A nanobody against a STAS domain from Roseimaritima

The target was a STAS domain protein from Roseimaritima, and the sequence used may represent one domain of it. The site was a largely helical surface that mixed nonpolar side chains with acidic and small polar ones.

Target sequence: MWELNQQGAVWILSGDQPINSESIAELDQQIQTCFAGAPPKLVLNLQQVPLLDSAGLEWLWDVRTRCEAMGGAFEIAGPTSLCREILQATRLTHHFVVFDDVVTAAGSFAQ

Starting nanobody (VHH) sequence: DVQLQASGGGSVQAGGSLRLSCVASQNISNFVLMGWYRQVPGSQRERVALIDSLGDAEAGSVEGRFTISRDNAKNSIYLQMNNLKPEDSAVYYCRAFAGGSYWGQGTQVTVSS

Predicted structure:
Amino acid sequence: MWELNQQGAVWILSGDQPINSESIAELDQQIQTCFAGAPPKLVLNLQQVPLLDSAGLEWLWDVRTRCEAMGGAFEIAGPTSLCREILQATRLTHHFVVFDDVVTAAGSFAQ
Amino acid sequence: DVQLQASGGGSVQAGGSLRLSCVASQNISNFVLMGWYRQVPGSQRERVALIDSLGDAEAGSVEGRFTISRDNAKNSIYLQMNNLKPEDSAVYYCRAFAGGSYWGQGTQVTVSS
Repeated sequence: MWELNQQGAVWILSGDQPINSESIAELDQQIQTCFAGAPPKLVLNLQQVPLLDSAGLEWLWDVRTRCEAMGGAFEIAGPTSLCREILQATRLTHHFVVFDDVVTAAGSFAQ
Repeated sequence: DVQLQASGGGSVQAGGSLRLSCVASQNISNFVLMGWYRQVPGSQRERVALIDSLGDAEAGSVEGRFTISRDNAKNSIYLQMNNLKPEDSAVYYCRAFAGGSYWGQGTQVTVSS
């Protein structure tokens, strides 16, 4: 189950399912609200996400592109040890802002 | 800046095979992800297959008939297309994810009955 919540001007997307081709449709539906108005400031909370695959990596890229095109930003927070290894081994960490926890990620937008 | 050149398209009868190639202008071992997409005129571009820098591959809804592969030494990815059907006719594009997202020019695949 995916859940989108707002903390101030920052949207936080959380869930406990893998990010893969089976979850992308629900993920896209959940984030529509954050693209309807002001430039989106979106944090993806990976604390309970067990796995990312190639379709998940593509989705991360496309969401960041969409956020940036609207003048916003997309950040990743709290990956589990397995997801952190995937992000590092694929070199995605060279191209995305990744924080250890959601509070730190959300706080980065307050500046 | 990444340049991608797709090739290997052509005309083939139904049931036939084609192998598409995509050559990058830079070392693809550093790219996060590469993939193949296709587009029929009047439709949105459809994902066909993806492969990450670890060689983990995902194929879309092509019923297991297509296989993506990667050869870092040749700075290339490939799409092996088997048991081709007329509905596979499209322009096929390669894409790379490396800082930004980059697209190739595309190569036409035409499958006749």

All structures and binding outcomes described here were computed predictions, not measured results. Residues are numbered sequentially along each chain, not by an antibody scheme.

The target's helices supplied S54, A55, L57, E58, W61, D62, A89, T90, L92 and H95, and its loops added S21, D53 and R91. In the starting complex, target E58 formed salt bridges with binder R47 and R95 and a hydrogen bond with binder Y37, while binder V32, L33, L50 and F97 laid nonpolar side chains against the helical surface. Each computational trial changed the best binder so far, called the reference.

In trial 1, G99->D in CDR3 ranked far higher than the starting design. The glycine backbone had hydrogen-bonded to target R64 and H95, whereas aspartate only grazed target W61 and H95. Binder A98 gained a backbone hydrogen bond to target H95 and binder N30 met target R91, while binder S53 and D56 lost hydrogen bonds to target T90 and S54, respectively. Replacing a flexible glycine may have settled the loop, but these exchanges do not readily explain so large a gain. The variant became the reference.

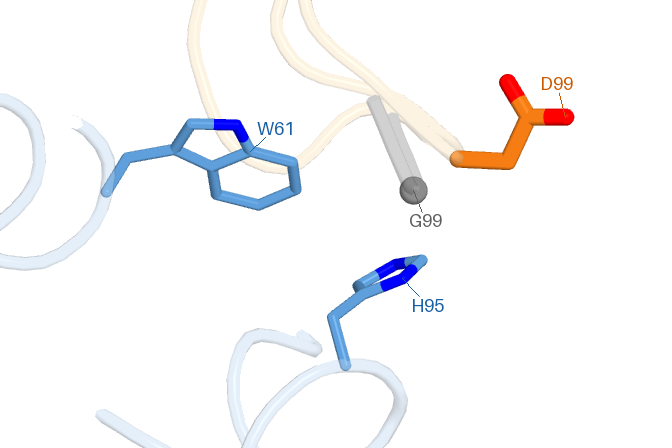
G99->D beside target W61 and H95, with the old side chain gray, the new one orange and target residues blue. Only one of the repeated predictions is pictured each time, with dashes for its possible hydrogen bonds; the text goes by what most predictions agree on, which may be fewer bonds.

Trial 2, V32->L + F97->Y, was computed to be strongly unfavorable. In the reference, V32 of CDR1 rested against target W61, T90, R91 and L92, and F97 of CDR3 against target E58 and W61. The variant could not be placed reliably on the target. Both changes were conservative but added bulk, suggesting little spare room around target W61, although neither could be blamed individually.

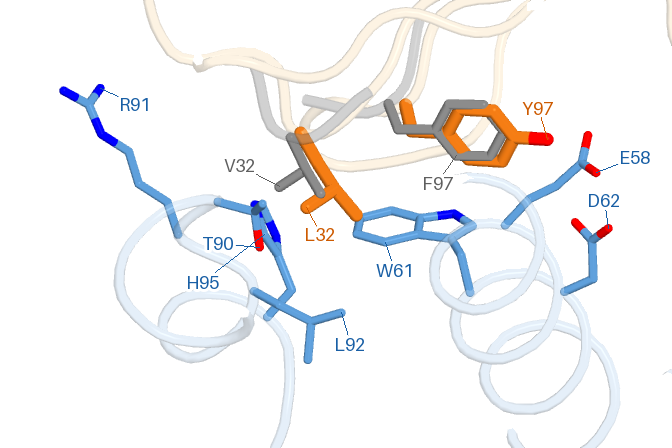
V32->L + F97->Y with target E58, W61, L92 and nearby residues.

G100->T + S101->N, in trial 3, ranked lower than the reference. Both CDR3 positions brushed target W61 before and after, so the contacts offered no explanation.

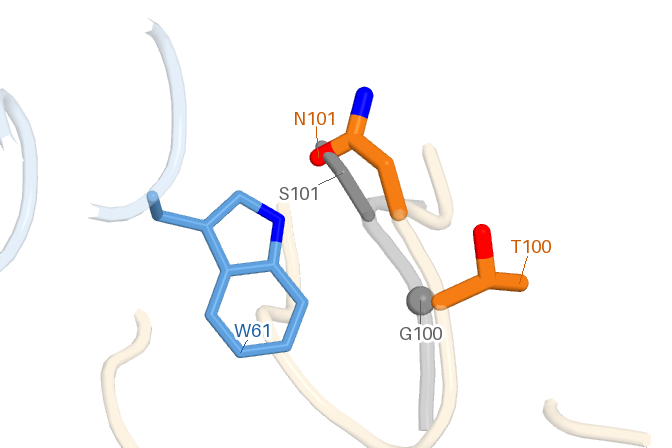
G100->T + S101->N near target W61.

For trial 4, V32->T + L33->D, predicted affinity was far lower. Binder L33, next to V32 in CDR1, had covered target S54, L57 and E58, and no dependable binding arrangement emerged for the variant. Threonine put a hydroxyl where valine had a methyl group, and aspartate would have brought negative charge toward target E58. Either could have spoiled a patch that relied on nonpolar contact.

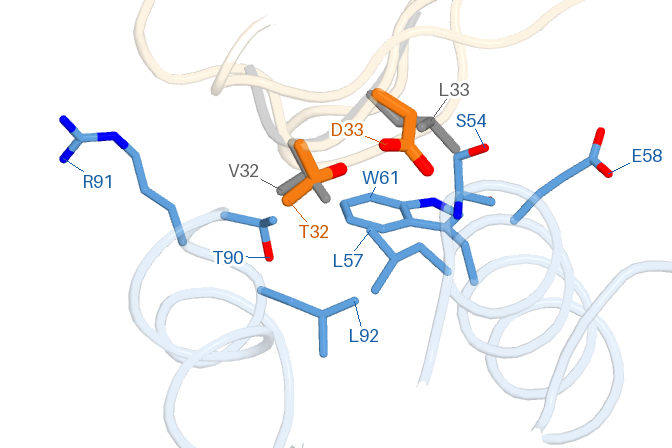
V32->T + L33->D laid onto the reference pose, with target residues including S54, L57, E58 and W61.

Trial 5 combined L50->K + G100->M and ranked far lower. Binder L50, in CDR2, had lain against target S54, A55 and E58, while binder G100 was peripheral. The model found no convincing placement for the variant. Lysine might seem suited to an acidic surface, but burying its charge near binder R47 could have been costly. The methionine's share was unresolved.

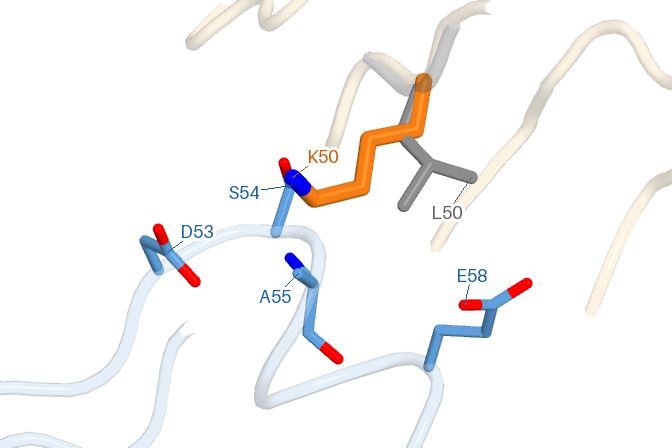
L50->K laid onto the reference pose, beside target D53, S54, A55 and E58.

The changes of trial 6, L54->Y + G100->W, were computed to be very unfavorable. Binder L54 in CDR2 had contacted target A89 and T90, and with the new aromatic rings the complex became uncertain. Either ring may have been too large for its surroundings.

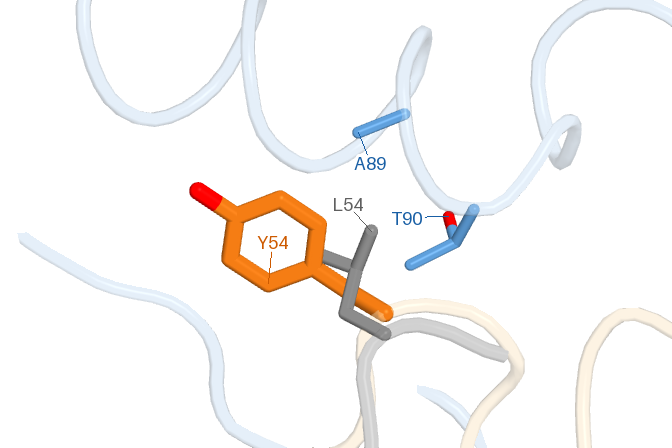
L54->Y beside target A89 and T90.

In trial 7, A98->L lowered predicted affinity. The backbone of this CDR3 alanine had hydrogen-bonded to target H95. Leucine leaned against that histidine and directed its backbone hydrogen bond to target W61 instead. Binder D99 gained a backbone hydrogen bond to target R64, but binder N30 parted from target R91. The larger side chain apparently shifted the loop into a less suitable arrangement, despite its new contacts.

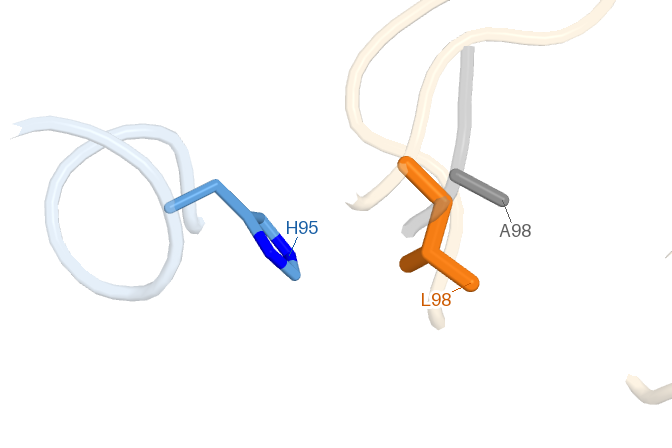
A98->L next to target H95.

V32->Y, the only change in trial 8, ranked far lower. Valine had nestled among target W61, T90, R91 and L92, whereas the tyrosine variant had no well-defined position on the target. Here the loss could be assigned to binder position 32, where the space was probably too tight for an aromatic ring.

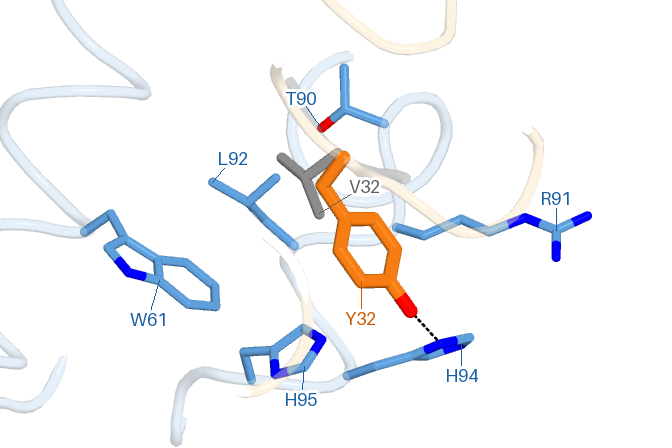
V32->Y among target W61, T90, R91, L92, H94 and H95.

Trial 9, N30->W in CDR1, was computed to be unfavorable. Asparagine and tryptophan both lay against target R91. The larger surface found no new partner, and the contacts did not reveal why it fared worse. The reference still carried only G99->D.

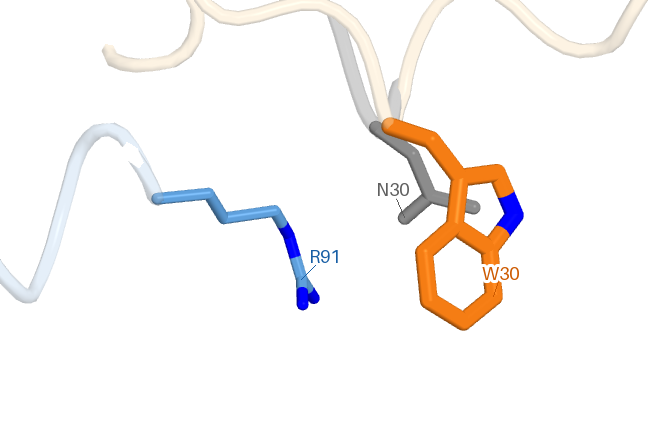
N30->W beside target R91.

With S53->K + L54->I in trial 10, predicted affinity was higher. In CDR2, serine had scarcely reached target A89 and T90, whereas lysine lay along target T90 and R91. Isoleucine kept leucine's contacts with target A89 and T90. Binder D52 also met target S54, although binder D56 came close to the like-charged target D53. Since lysine and arginine are both positive, any benefit from their contact probably came from their long hydrocarbon segments. Neither change was tested alone, and both entered the reference.

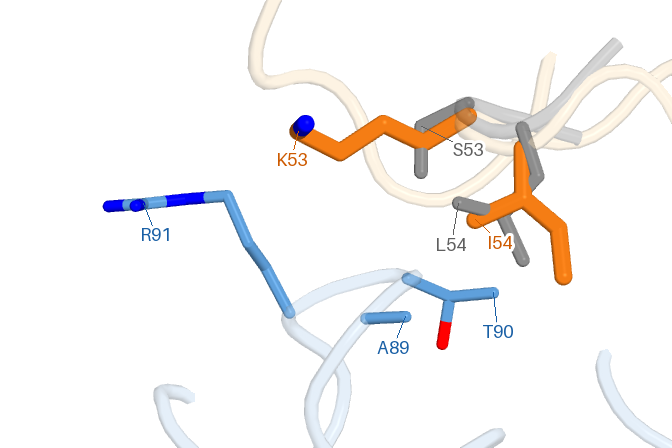
S53->K + L54->I with target A89, T90 and R91.

Trial 11 introduced F97->Q, which ranked far lower. The phenyl ring had rested on target E58 and W61, and without it no reliable complex was predicted. A flexible, polar amide was presumably a poor substitute for a flat nonpolar face beside tryptophan.

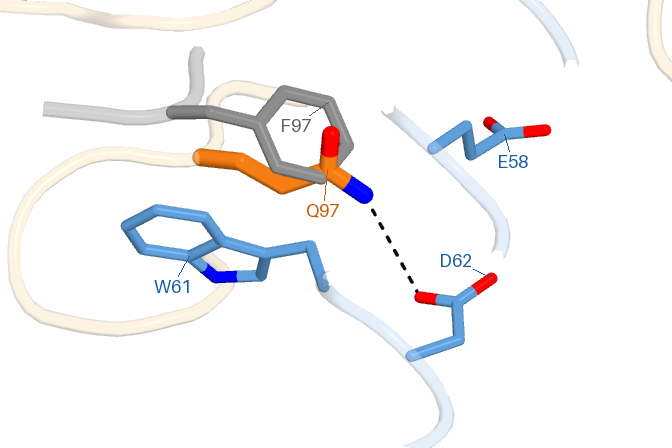
F97->Q beside target E58, W61 and D62.

In trial 12, I54->L + E58->Y in the binder's CDR2 left the ranking about unchanged. Leucine reached target I86 as well as A89 and T90. Binder E58 had only skimmed target S21, S54 and A55, and tyrosine skimmed just the first of these. Binder D52 and G55 gained hydrogen bonds to target S54, and binder N30 to target R91, but binder K53 lost its packing against target T90 and R91, as did binder D52 against target S54. Gains and losses may have cancelled, and the reference was retained.

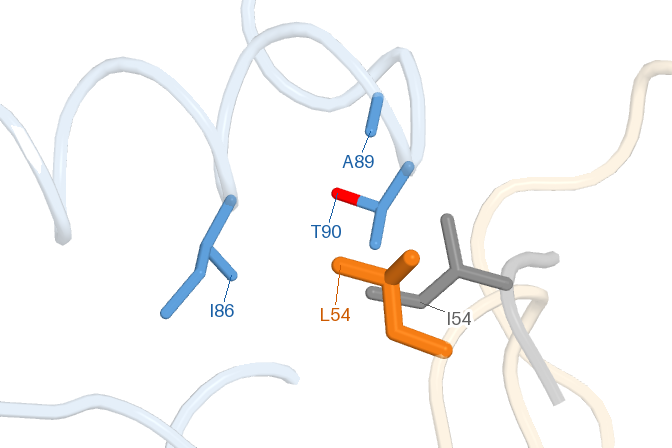
I54->L with target I86, A89 and T90.

D52->N + I54->T, in trial 13, was computed to be strongly unfavorable. Binder D52 had fitted against target S54, L57 and T90, and binder I54 against target A89 and T90. The variant's placement was uncertain. Shapes changed only modestly, so the loss of charge at one position or of nonpolar surface at the other was a plausible cause.

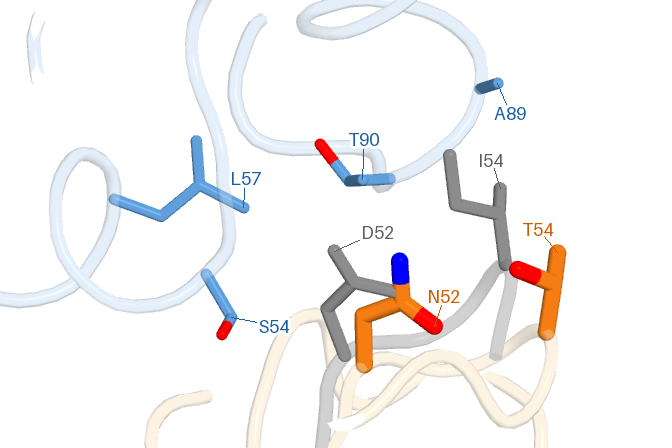
D52->N + I54->T laid onto the reference pose, with target S54, L57, A89 and T90.

Trial 14, L50->I + G100->D, ranked higher. Isoleucine kept leucine's contacts with target S54 and E58 but not with A55, and aspartate, like glycine, only grazed target W61. The contacts did not account for the gain, which might have come from the different branching at binder position 50 or from an altered CDR3 conformation. Both changes were carried into the reference.

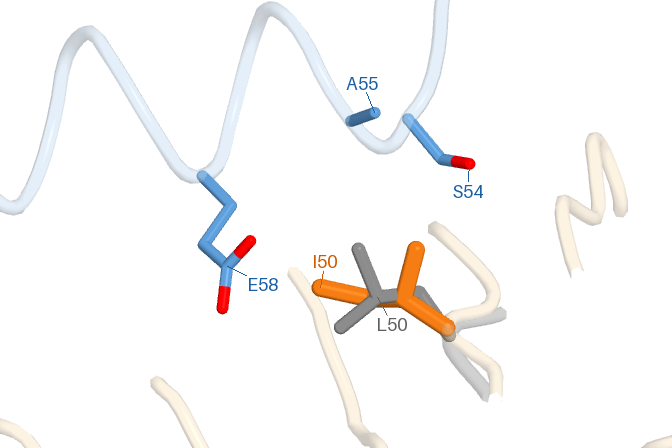
L50->I beside target S54, A55 and E58.

After D99->L + D100->L in trial 15, predicted affinity was far lower. Both aspartates had made only marginal contact with target W61, and binder D99 with target H95, yet the leucine variant could not be positioned with any certainty. The acidic pair may have mattered through loop shape, solvation or overall charge more than through direct contact.

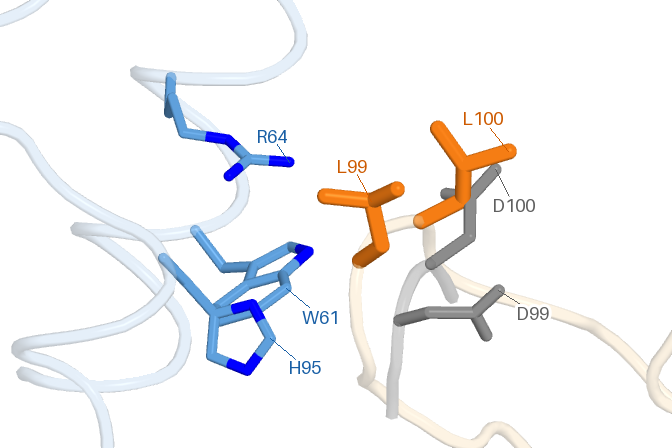
D99->L + D100->L near target W61, R64 and H95.

In trial 16, I50->H ranked far lower. Isoleucine had sat closely against target S54 and E58, whereas histidine made only glancing contact with these and target A55. The more polar, planar ring seemed unable to fill the space as an aliphatic side chain did.

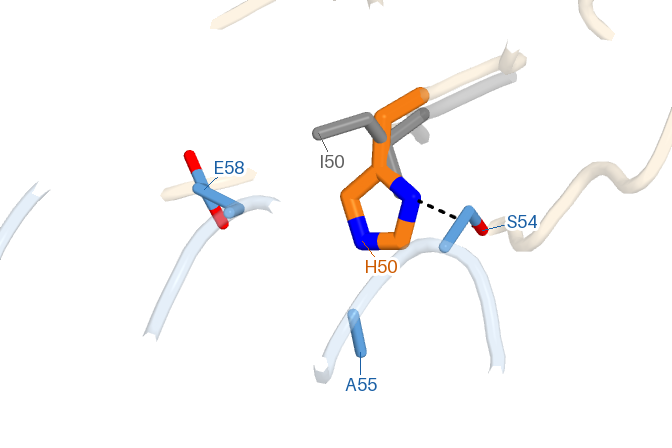
I50->H with target S54, A55 and E58.

The best design overall was that of trial 14, carrying L50->I + S53->K + L54->I + G99->D + G100->D. It ranked far higher than the start, and its interface was predicted with confidence.

Final nanobody sequence: DVQLQASGGGSVQAGGSLRLSCVASQNISNFVLMGWYRQVPGSQRERVAIIDKIGDAEAGSVEGRFTISRDNAKNSIYLQMNNLKPEDSAVYYCRAFADDSYWGQGTQVTVSS

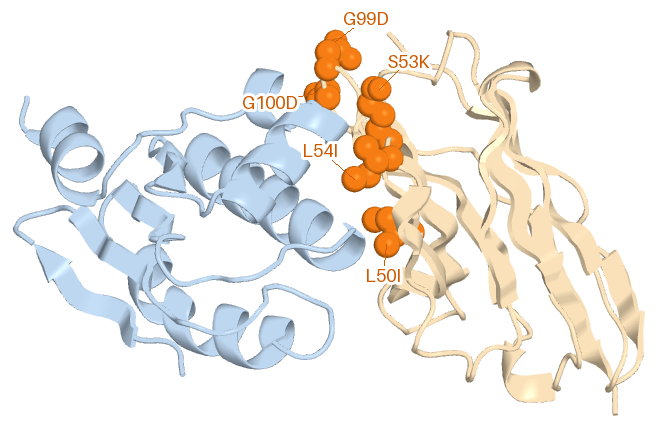
The whole final complex, with the target pale blue, the binder pale orange and side chains that differ from the start as orange spheres.

The predictions favored a binder that surrounded target E58 with both polar partners and nonpolar surface. Binder Y37 and R47 in the framework and R95 in CDR3 supplied the hydrogen bond and salt bridges, with R95 also pairing with target D62, although these positions were never varied. Around them, the preferred binder residues were a compact valine at 32 and a phenylalanine at 97 against target W61, leucine at 33, and isoleucine or leucine at 50.

In CDR2, the predictions favored D52 and K53 together with a branched aliphatic residue at 54, facing target T90 and its neighbors. In CDR3 they favored a small A98, whose backbone bonded to target H95, followed by aspartates, of which only D99 was shown to help by itself. The changes to avoid, some tested only in pairs, were added bulk at binder positions 30, 32 and 98, polar or charged replacements at the nonpolar positions 32, 33, 50, 54 and 97, and large hydrophobic side chains at 99 and 100.